Antibody Fv designs against a bacterial ParB/Sulfiredoxin domain-containing protein

A lone aspartate is the only acidic residue at this site on a bacterial ParB/Sulfiredoxin domain-containing protein. The rest of the site is largely helical and hydrophobic, with some serine and arginine.

Target sequence: MPVIDLAWHLDLPFWANGGKPFKVRPSAVAADRSRYPAQWERTMAADLRFALHARTRSTGQVVILDGIHRLLKASILGWPTVNVRLLTEADLDDIAIAAPR

Starting Fv: VH: QVQLQETGGGLVQPGGSMKISCVTSGFSFKLFNTSWVRQSPGKGLEWVAEIKTKSMDYTTYYAPSVKGRFTVSRDDSQNMVYLQMNNLRAEDTGIYYCAQNLKFRPFMEYWGQGTTVTVSS VL: DIVLTQTPLTLPVSPGQRATISCRASQSLLQGGLNELNWYQQKPGQPPKLLVHAGSLLASGVPARFSGSGSGTDFTLTIHPVEPEDFATYYCQQYSKGLRTFGGGTKLEIK

Predicted starting complex, target first:
């Protein structure tokens, strides 16, 4: 799946700062890695052999559920595409049970 | 398909001012950072300035050689990037390229053909 | 300020030979496993074209005869075999610490 079609996720404040969730955009980490050393190290340690997990909205838009560090790394490395696994409704139910909100 | 076009170059006297522009045609201008890179006959490539996307608060960066004299800006509604050049010197003479990178790719994939700025009396 | 020093300034080679171009940085460009160095090719009358990024990754559409290697402060662009269309000027570029600088360039010339 083209990285450019998923890149809008990197502008959303997915990552915590100072224990507060939803404060740091992946784009900010890419722009100033010295300010966000832990997120930079996680990004560079991400394993691109594993597909990102996503779902499709009713509009057809693909929304990433897991793999934002992988998406950022792939973007930094200039990959044109990434592997994406579209989760079924059953897969989503399993994830919702196992993961806190 | 991304295409870039620089305009606004020409002859200017030392101490003068000039504004050059870069227009992008194609998709997704808002996702691209834009740099200005210049080249003179007696020098190689020199990075001059960069403006980041809206998600990076339009943050700007300048080479030491131009800081305080040049201002980079962008208008996302018109797909335009501008370079305002003040207090121009002879050493500012050269071909000015606009170059763009997708905001998370730290390499310049798309380049214009350049516009020539000549600073001479 | 990160200074990039390219050697040689001019490199005469014949088609079919190996060309080796060096770029040395005044500070390490290795950040969390990423070498923050790119290589560009520029032919007369044309804008630069990206060849290599992250020290060693070929850009889309770049022939396999181009390769980048090295890490930290010492980087190499290798062309083997050199083709007639490869006679151009080559620039390394760093993007560490929010600023970008280019090396002085290496002109690959027909011998």

Numbering is sequential along each chain and follows no antibody scheme. All structures and binding effects here come from computation, not measurement. Each design is compared with the template, the best design so far. The starting Fv, our first template, has no reliably modelled binding position.

1. With heavy-chain S55L + light-chain E36Q, predicted binding is weaker. A CDR-H2 hydroxyl gives way to a hydrophobic branch, and CDR-L1 loses a negative charge. Neither this design nor the template docks convincingly, so contacts cannot explain the difference. The template stays.

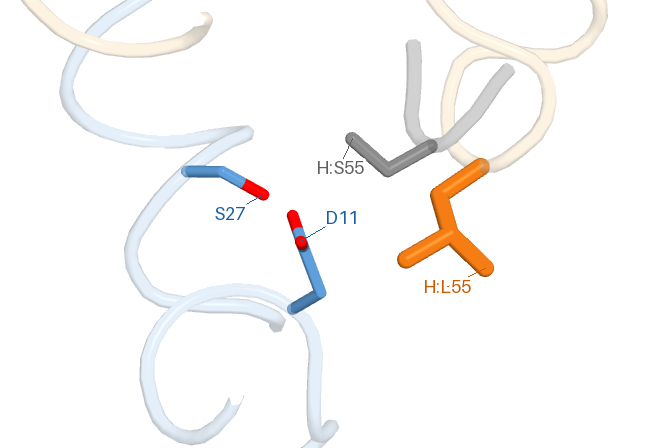
Heavy-chain S55L with target Asp11 and Ser27, showing the old side chain in gray, the new one in orange and target residues in blue. The close-ups each come from a single predicted structure, whose polar contacts are dashed; the text counts only contacts that most of the models share.

2. Heavy-chain S28T+P106R + light-chain Q31D has a large positive predicted effect and becomes the template. The Fv now takes a defined position. In CDR-H3, heavy-chain Arg106 hydrogen-bonds to the backbone of target Ala30 and Ala31 and lies against target Arg33, despite their like charges. Light-chain Asp31 makes a backbone hydrogen bond with that arginine, while heavy-chain Thr28 in CDR-H1 grazes target Ile4. Arginine offers hydrogen-bond donors that proline lacks, which may help, but no single change can take the credit.

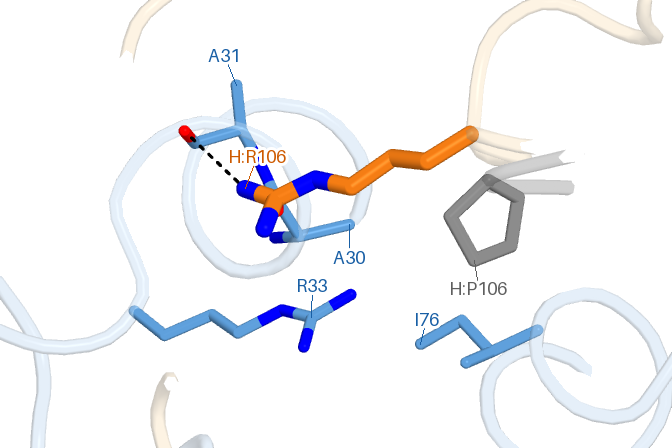
Heavy-chain P106R with target Ala30, Ala31, Arg33 and Ile76.

3. Light-chain L57Q is predicted to be very harmful and is dropped. The CDR-L2 leucine rests against target Leu77, and with glutamine the Fv can no longer be placed reliably. A polar amide is probably a poor substitute in this hydrophobic pairing.

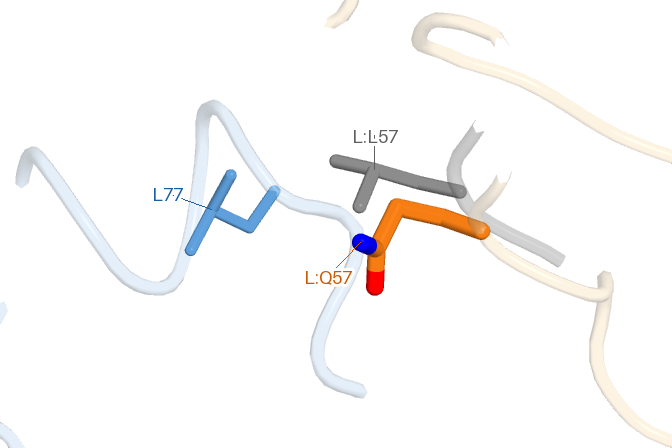
Light-chain L57Q with target Leu77.

4. After heavy-chain L31P+F32L, predicted binding is much weaker, so the template stands. In CDR-H1, Leu31 brushes target Ile4 and Ala7, whereas proline brushes only Ile4. Heavy-chain Leu32 still meets Ile4, as phenylalanine does. Farther away, heavy-chain Ser55 loses its backbone hydrogen bond with target Arg25, and heavy-chain Phe104 leaves target Ser75. A stiffer loop or a smaller side chain may shift the Fv.

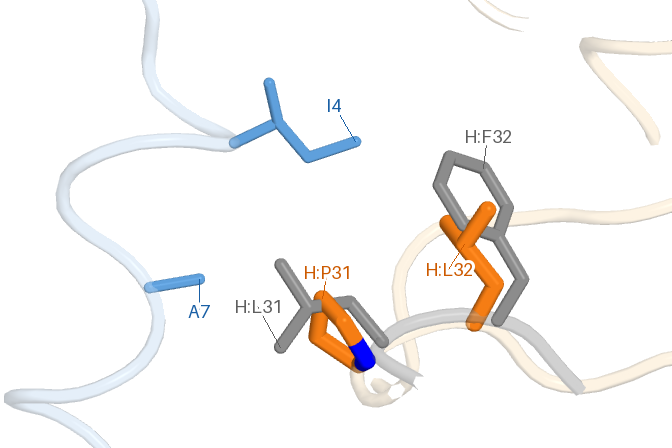
Heavy-chain L31P+F32L with target Ile4 and Ala7.

5. For heavy-chain T28S + light-chain D31S, the predicted effect is strongly negative, and neither is kept. Locally both look favorable: heavy-chain Ser28 sits more closely against target Ile4, and light-chain Ser31 adds a hydrogen bond to target Arg33 while keeping the backbone one. However, heavy-chain Ser55 loses its bond with target Arg25, and heavy-chain Arg105 no longer packs against target Ser75. These losses, or the missing negative charge near Arg33, may outweigh the gains.

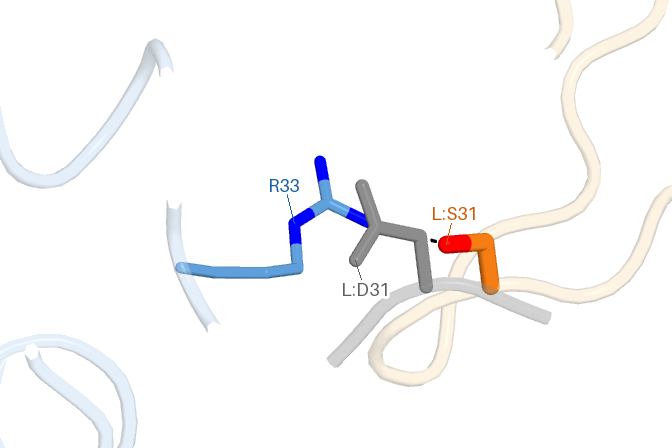
Light-chain D31S with target Arg33.

6. Heavy-chain L31F+F104Y + light-chain L34E makes predicted binding much weaker and is discarded. In the template, heavy-chain Leu31 only skims the target, but heavy-chain Phe104 nestles among target Ala7, Leu10, Leu72 and Ser75, and light-chain Leu34 lies on target Trp40 and Met44. The new design has no dependable placement. Putting a hydroxyl and a carboxylate into mostly nonpolar patches is a plausible cause.

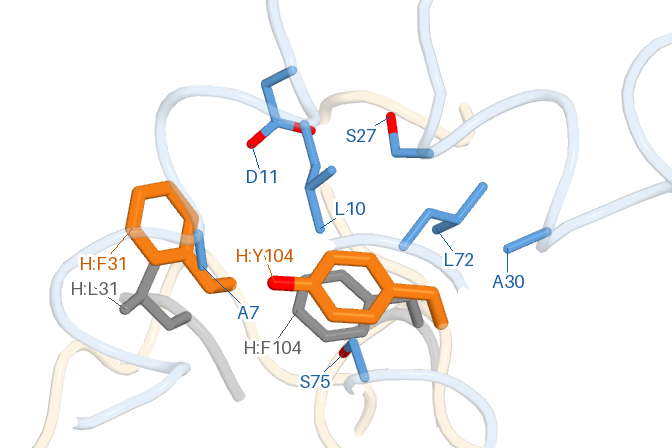
Heavy-chain L31F+F104Y with target residues including Ala7, Leu10, Leu72 and Ser75.

7. Light-chain L34Y is predicted to be very harmful, so leucine stays. Its packing from CDR-L1 against target Trp40 and Met44 gives way to an uncertain placement of the whole Fv. Tyrosine may be too bulky or too polar for this patch.

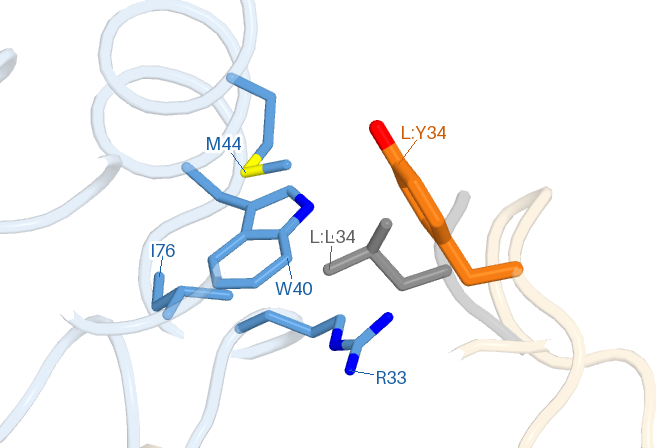
Light-chain L34Y with target Arg33, Trp40, Met44 and Ile76.

8. Heavy-chain S55R+L102Y has a negative predicted effect and is not kept. Heavy-chain Ser55 hydrogen-bonds with target Asp11 and Arg25. Arginine instead forms a salt bridge with Asp11 but brings a positive charge near Arg25, which may offset the benefit. In CDR-H3, position 102 trades a faint touch on target Val3 for packing against target Ile4, which heavy-chain Phe32 relinquishes. Heavy-chain Arg106 also loses its bond to target Ala30.

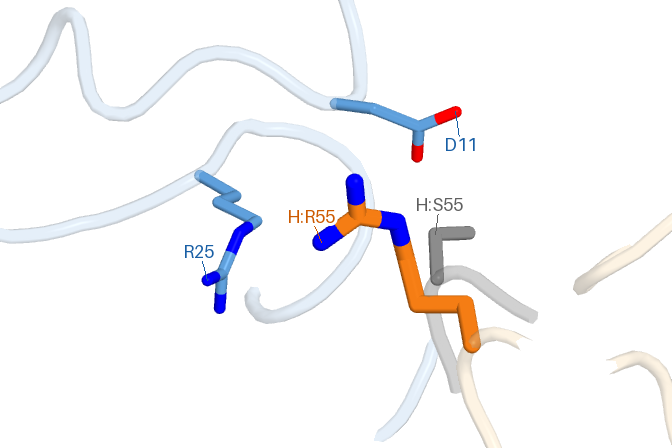
Heavy-chain S55R with target Asp11 and Arg25.

9. With heavy-chain S55R + light-chain D31N+G32N, predicted binding is far weaker, and the template is unchanged. All the original residues make hydrogen bonds: the serine with target Asp11 and Arg25, the aspartate with target Arg33, and the glycine with target Trp40. The new complex is too uncertain to show what becomes of them. Lost charge or flexibility in CDR-L1 may add to the arginine's possible repulsion.

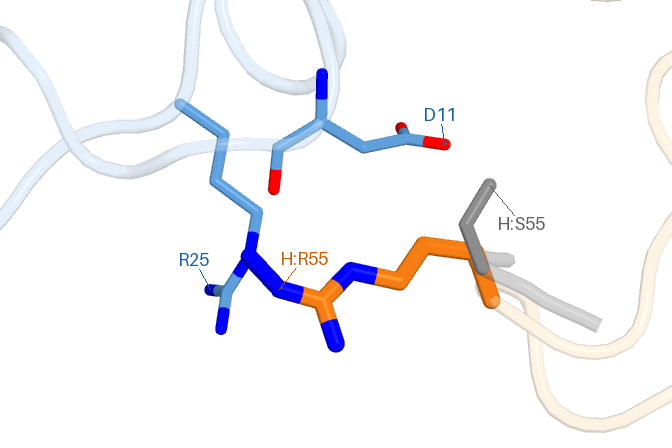
Heavy-chain S55R with target Asp11 and Arg25.

10. Heavy-chain K103Y is predicted to be helpful and enters the template. The CDR-H3 lysine forms a salt bridge with target Asp11. Tyrosine gives this up, but hydrogen-bonds to the backbone of target Ala7 and Asp11 and packs against target Asp11 and Ser27. Heavy-chain Thr28 also settles onto target Ile4. A rigid ring tipped with a hydroxyl seems to suit this spot better than a flexible charge.

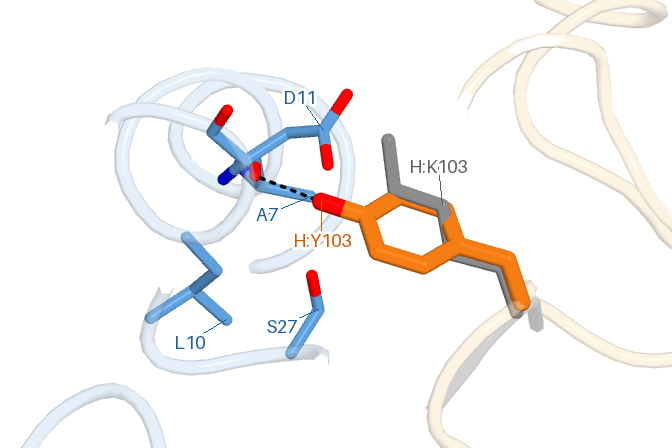
Heavy-chain K103Y with target Ala7, Leu10, Asp11 and Ser27.

11. The predicted effect of heavy-chain M56Y + light-chain E36Y+L57F is strongly negative, and none is retained. Heavy-chain Tyr56 in CDR-H2 meets target Ala31 more fully than methionine does, and light-chain Phe57 keeps the contact with target Leu77. Light-chain Tyr36, however, exchanges a salt bridge with target Arg33 for a glancing touch on target Trp40. Heavy-chain hydrogen bonds with target Arg25 and Ala30 also disappear. The extra packing apparently cannot repay these polar losses.

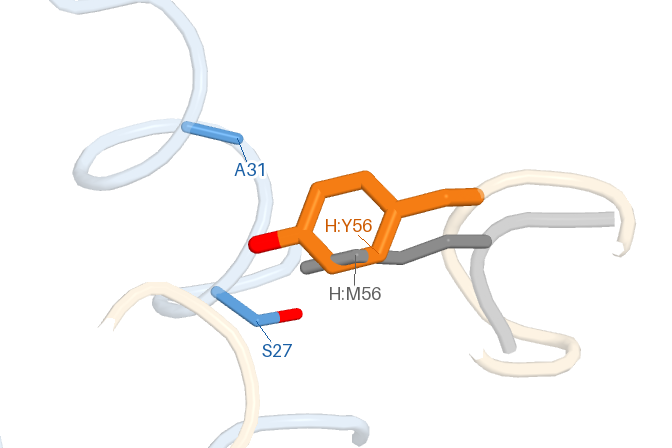
Heavy-chain M56Y with target Ser27 and Ala31.

12. Light-chain G32Y+E36Q gives weaker predicted binding and is set aside. Tyrosine keeps glycine's backbone hydrogen bond with target Trp40 and adds packing against target Arg33, Ser34 and Trp40. Glutamine loses the salt bridge to Arg33, although light-chain Asp31 gains one. Removing the glutamate's charge is a likely cost, but the tyrosine could also contribute.

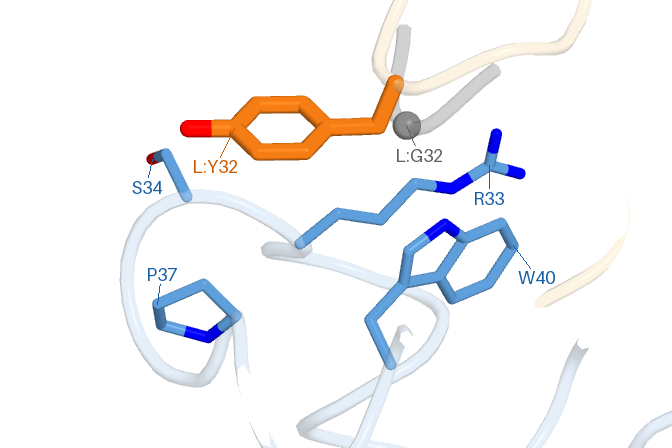
Light-chain G32Y with target Arg33, Ser34, Pro37 and Trp40.

13. With heavy-chain K30T + light-chain R100W, predicted binding is stronger, making this the template. Neither position, in CDR-H1 and CDR-L3 respectively, holds a lasting target contact before or after, so direct contacts do not explain the gain. Elsewhere, heavy-chain Phe27 replaces Thr28 against target Ile4, and heavy-chain Phe104 gains target Ala30 and Leu72, while heavy-chain Arg106 loses its bond to target Ala31. The loops may have resettled, or less positive charge may suit this arginine-bearing site.

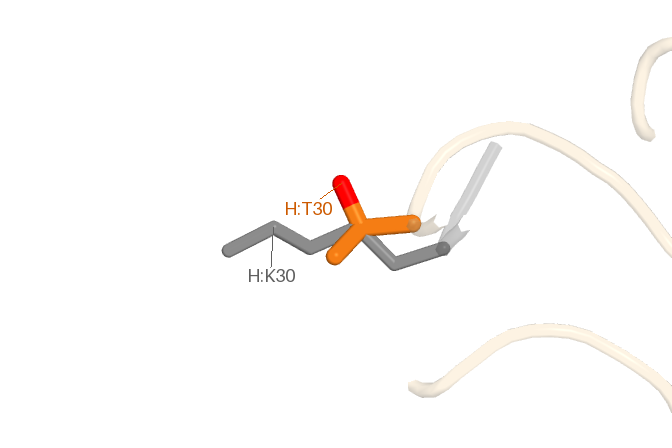
Heavy-chain K30T, with no target residue near enough to draw.

14. Heavy-chain Y103P+R106P + light-chain G32Y is predicted to be very harmful and is dropped. Neither CDR-H3 proline stays in contact, so the hydrogen bonds from these positions to the backbone of target Ala7, Asp11 and Ala30 vanish. Light-chain Tyr32 again covers target Arg33, Ser34 and Trp40, while light-chain Leu34 leaves target Met44. Proline cannot donate hydrogen bonds and may also distort the loop.

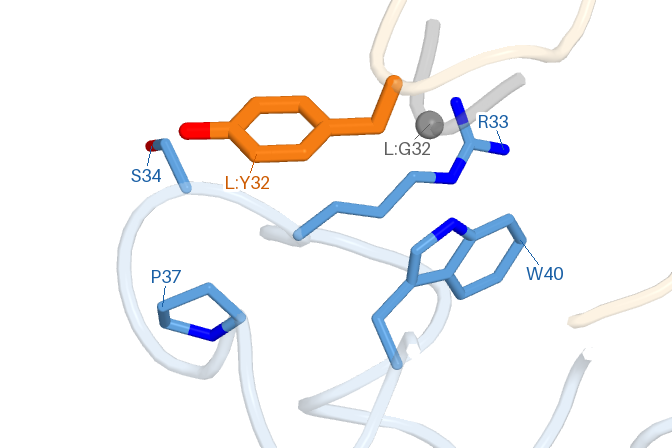
Light-chain G32Y with target Arg33, Ser34, Pro37 and Trp40.

15. Heavy-chain F32Y+R106W has a large negative predicted effect, and the template stands. There, heavy-chain Phe32 lies against target Ile4 and heavy-chain Arg106 bonds to the backbone of target Ala30. The new design yields no trustworthy complex. The added hydroxyl may be unwelcome beside isoleucine, or the bulky indole may fail to reproduce arginine's bond.

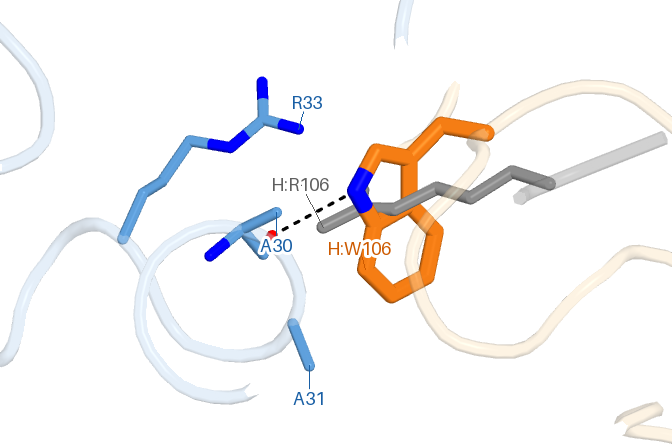
Heavy-chain R106W with target Ala30, Ala31 and Arg33.

Design 13 is the best overall, carrying heavy-chain S28T+K30T+K103Y+P106R and light-chain Q31D+R100W. Its predicted binding is far stronger than that of the starting Fv, and its interface is modelled with moderate confidence.

Final Fv: VH: QVQLQETGGGLVQPGGSMKISCVTSGFTFTLFNTSWVRQSPGKGLEWVAEIKTKSMDYTTYYAPSVKGRFTVSRDDSQNMVYLQMNNLRAEDTGIYYCAQNLYFRRFMEYWGQGTTVTVSS VL: DIVLTQTPLTLPVSPGQRATISCRASQSLLDGGLNELNWYQQKPGQPPKLLVHAGSLLASGVPARFSGSGSGTDFTLTIHPVEPEDFATYYCQQYSKGLWTFGGGTKLEIK

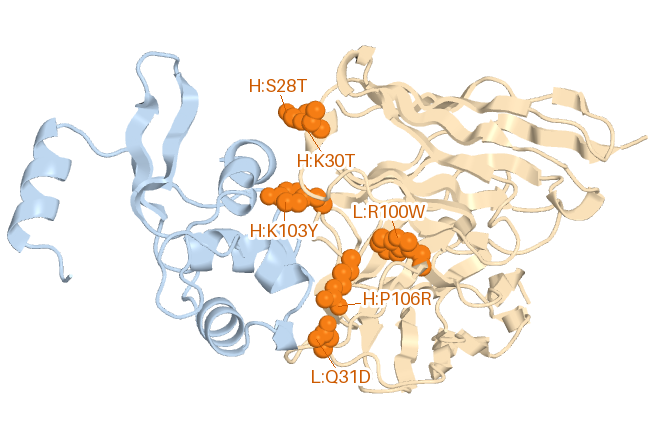
The whole final complex, with the target in pale blue, the Fv in pale orange and side chains that differ from the start as orange spheres.

The predictions favor a CDR-H3 that combines hydrophobic packing with hydrogen bonds to the target backbone. Heavy-chain Phe104 lies among target Leu10, Leu72 and Ile76. Around it, heavy-chain Tyr103 bonds to target Ala7 and Asp11, heavy-chain Arg105 to target Ser75 and Trp79, and heavy-chain Arg106 to target Ala30. Nonpolar side chains suit the flanks: heavy-chain Phe27 and Phe32 on target Ile4, light-chain Leu34 on target Trp40 and Met44, and light-chain Leu57 on target Leu77. The small, polar heavy-chain Ser55 is favored beside target Asp11 and Arg25, as are the acidic light-chain Asp31 and Glu36 near target Arg33.

The evidence is clearest for heavy-chain Tyr103 and the two light-chain leucines, whose positions are each changed alone. The predictions argue against polar replacements for those leucines and, less directly, against prolines at the CDR-H3 contacts or giving up the charges around target Arg33 for extra packing.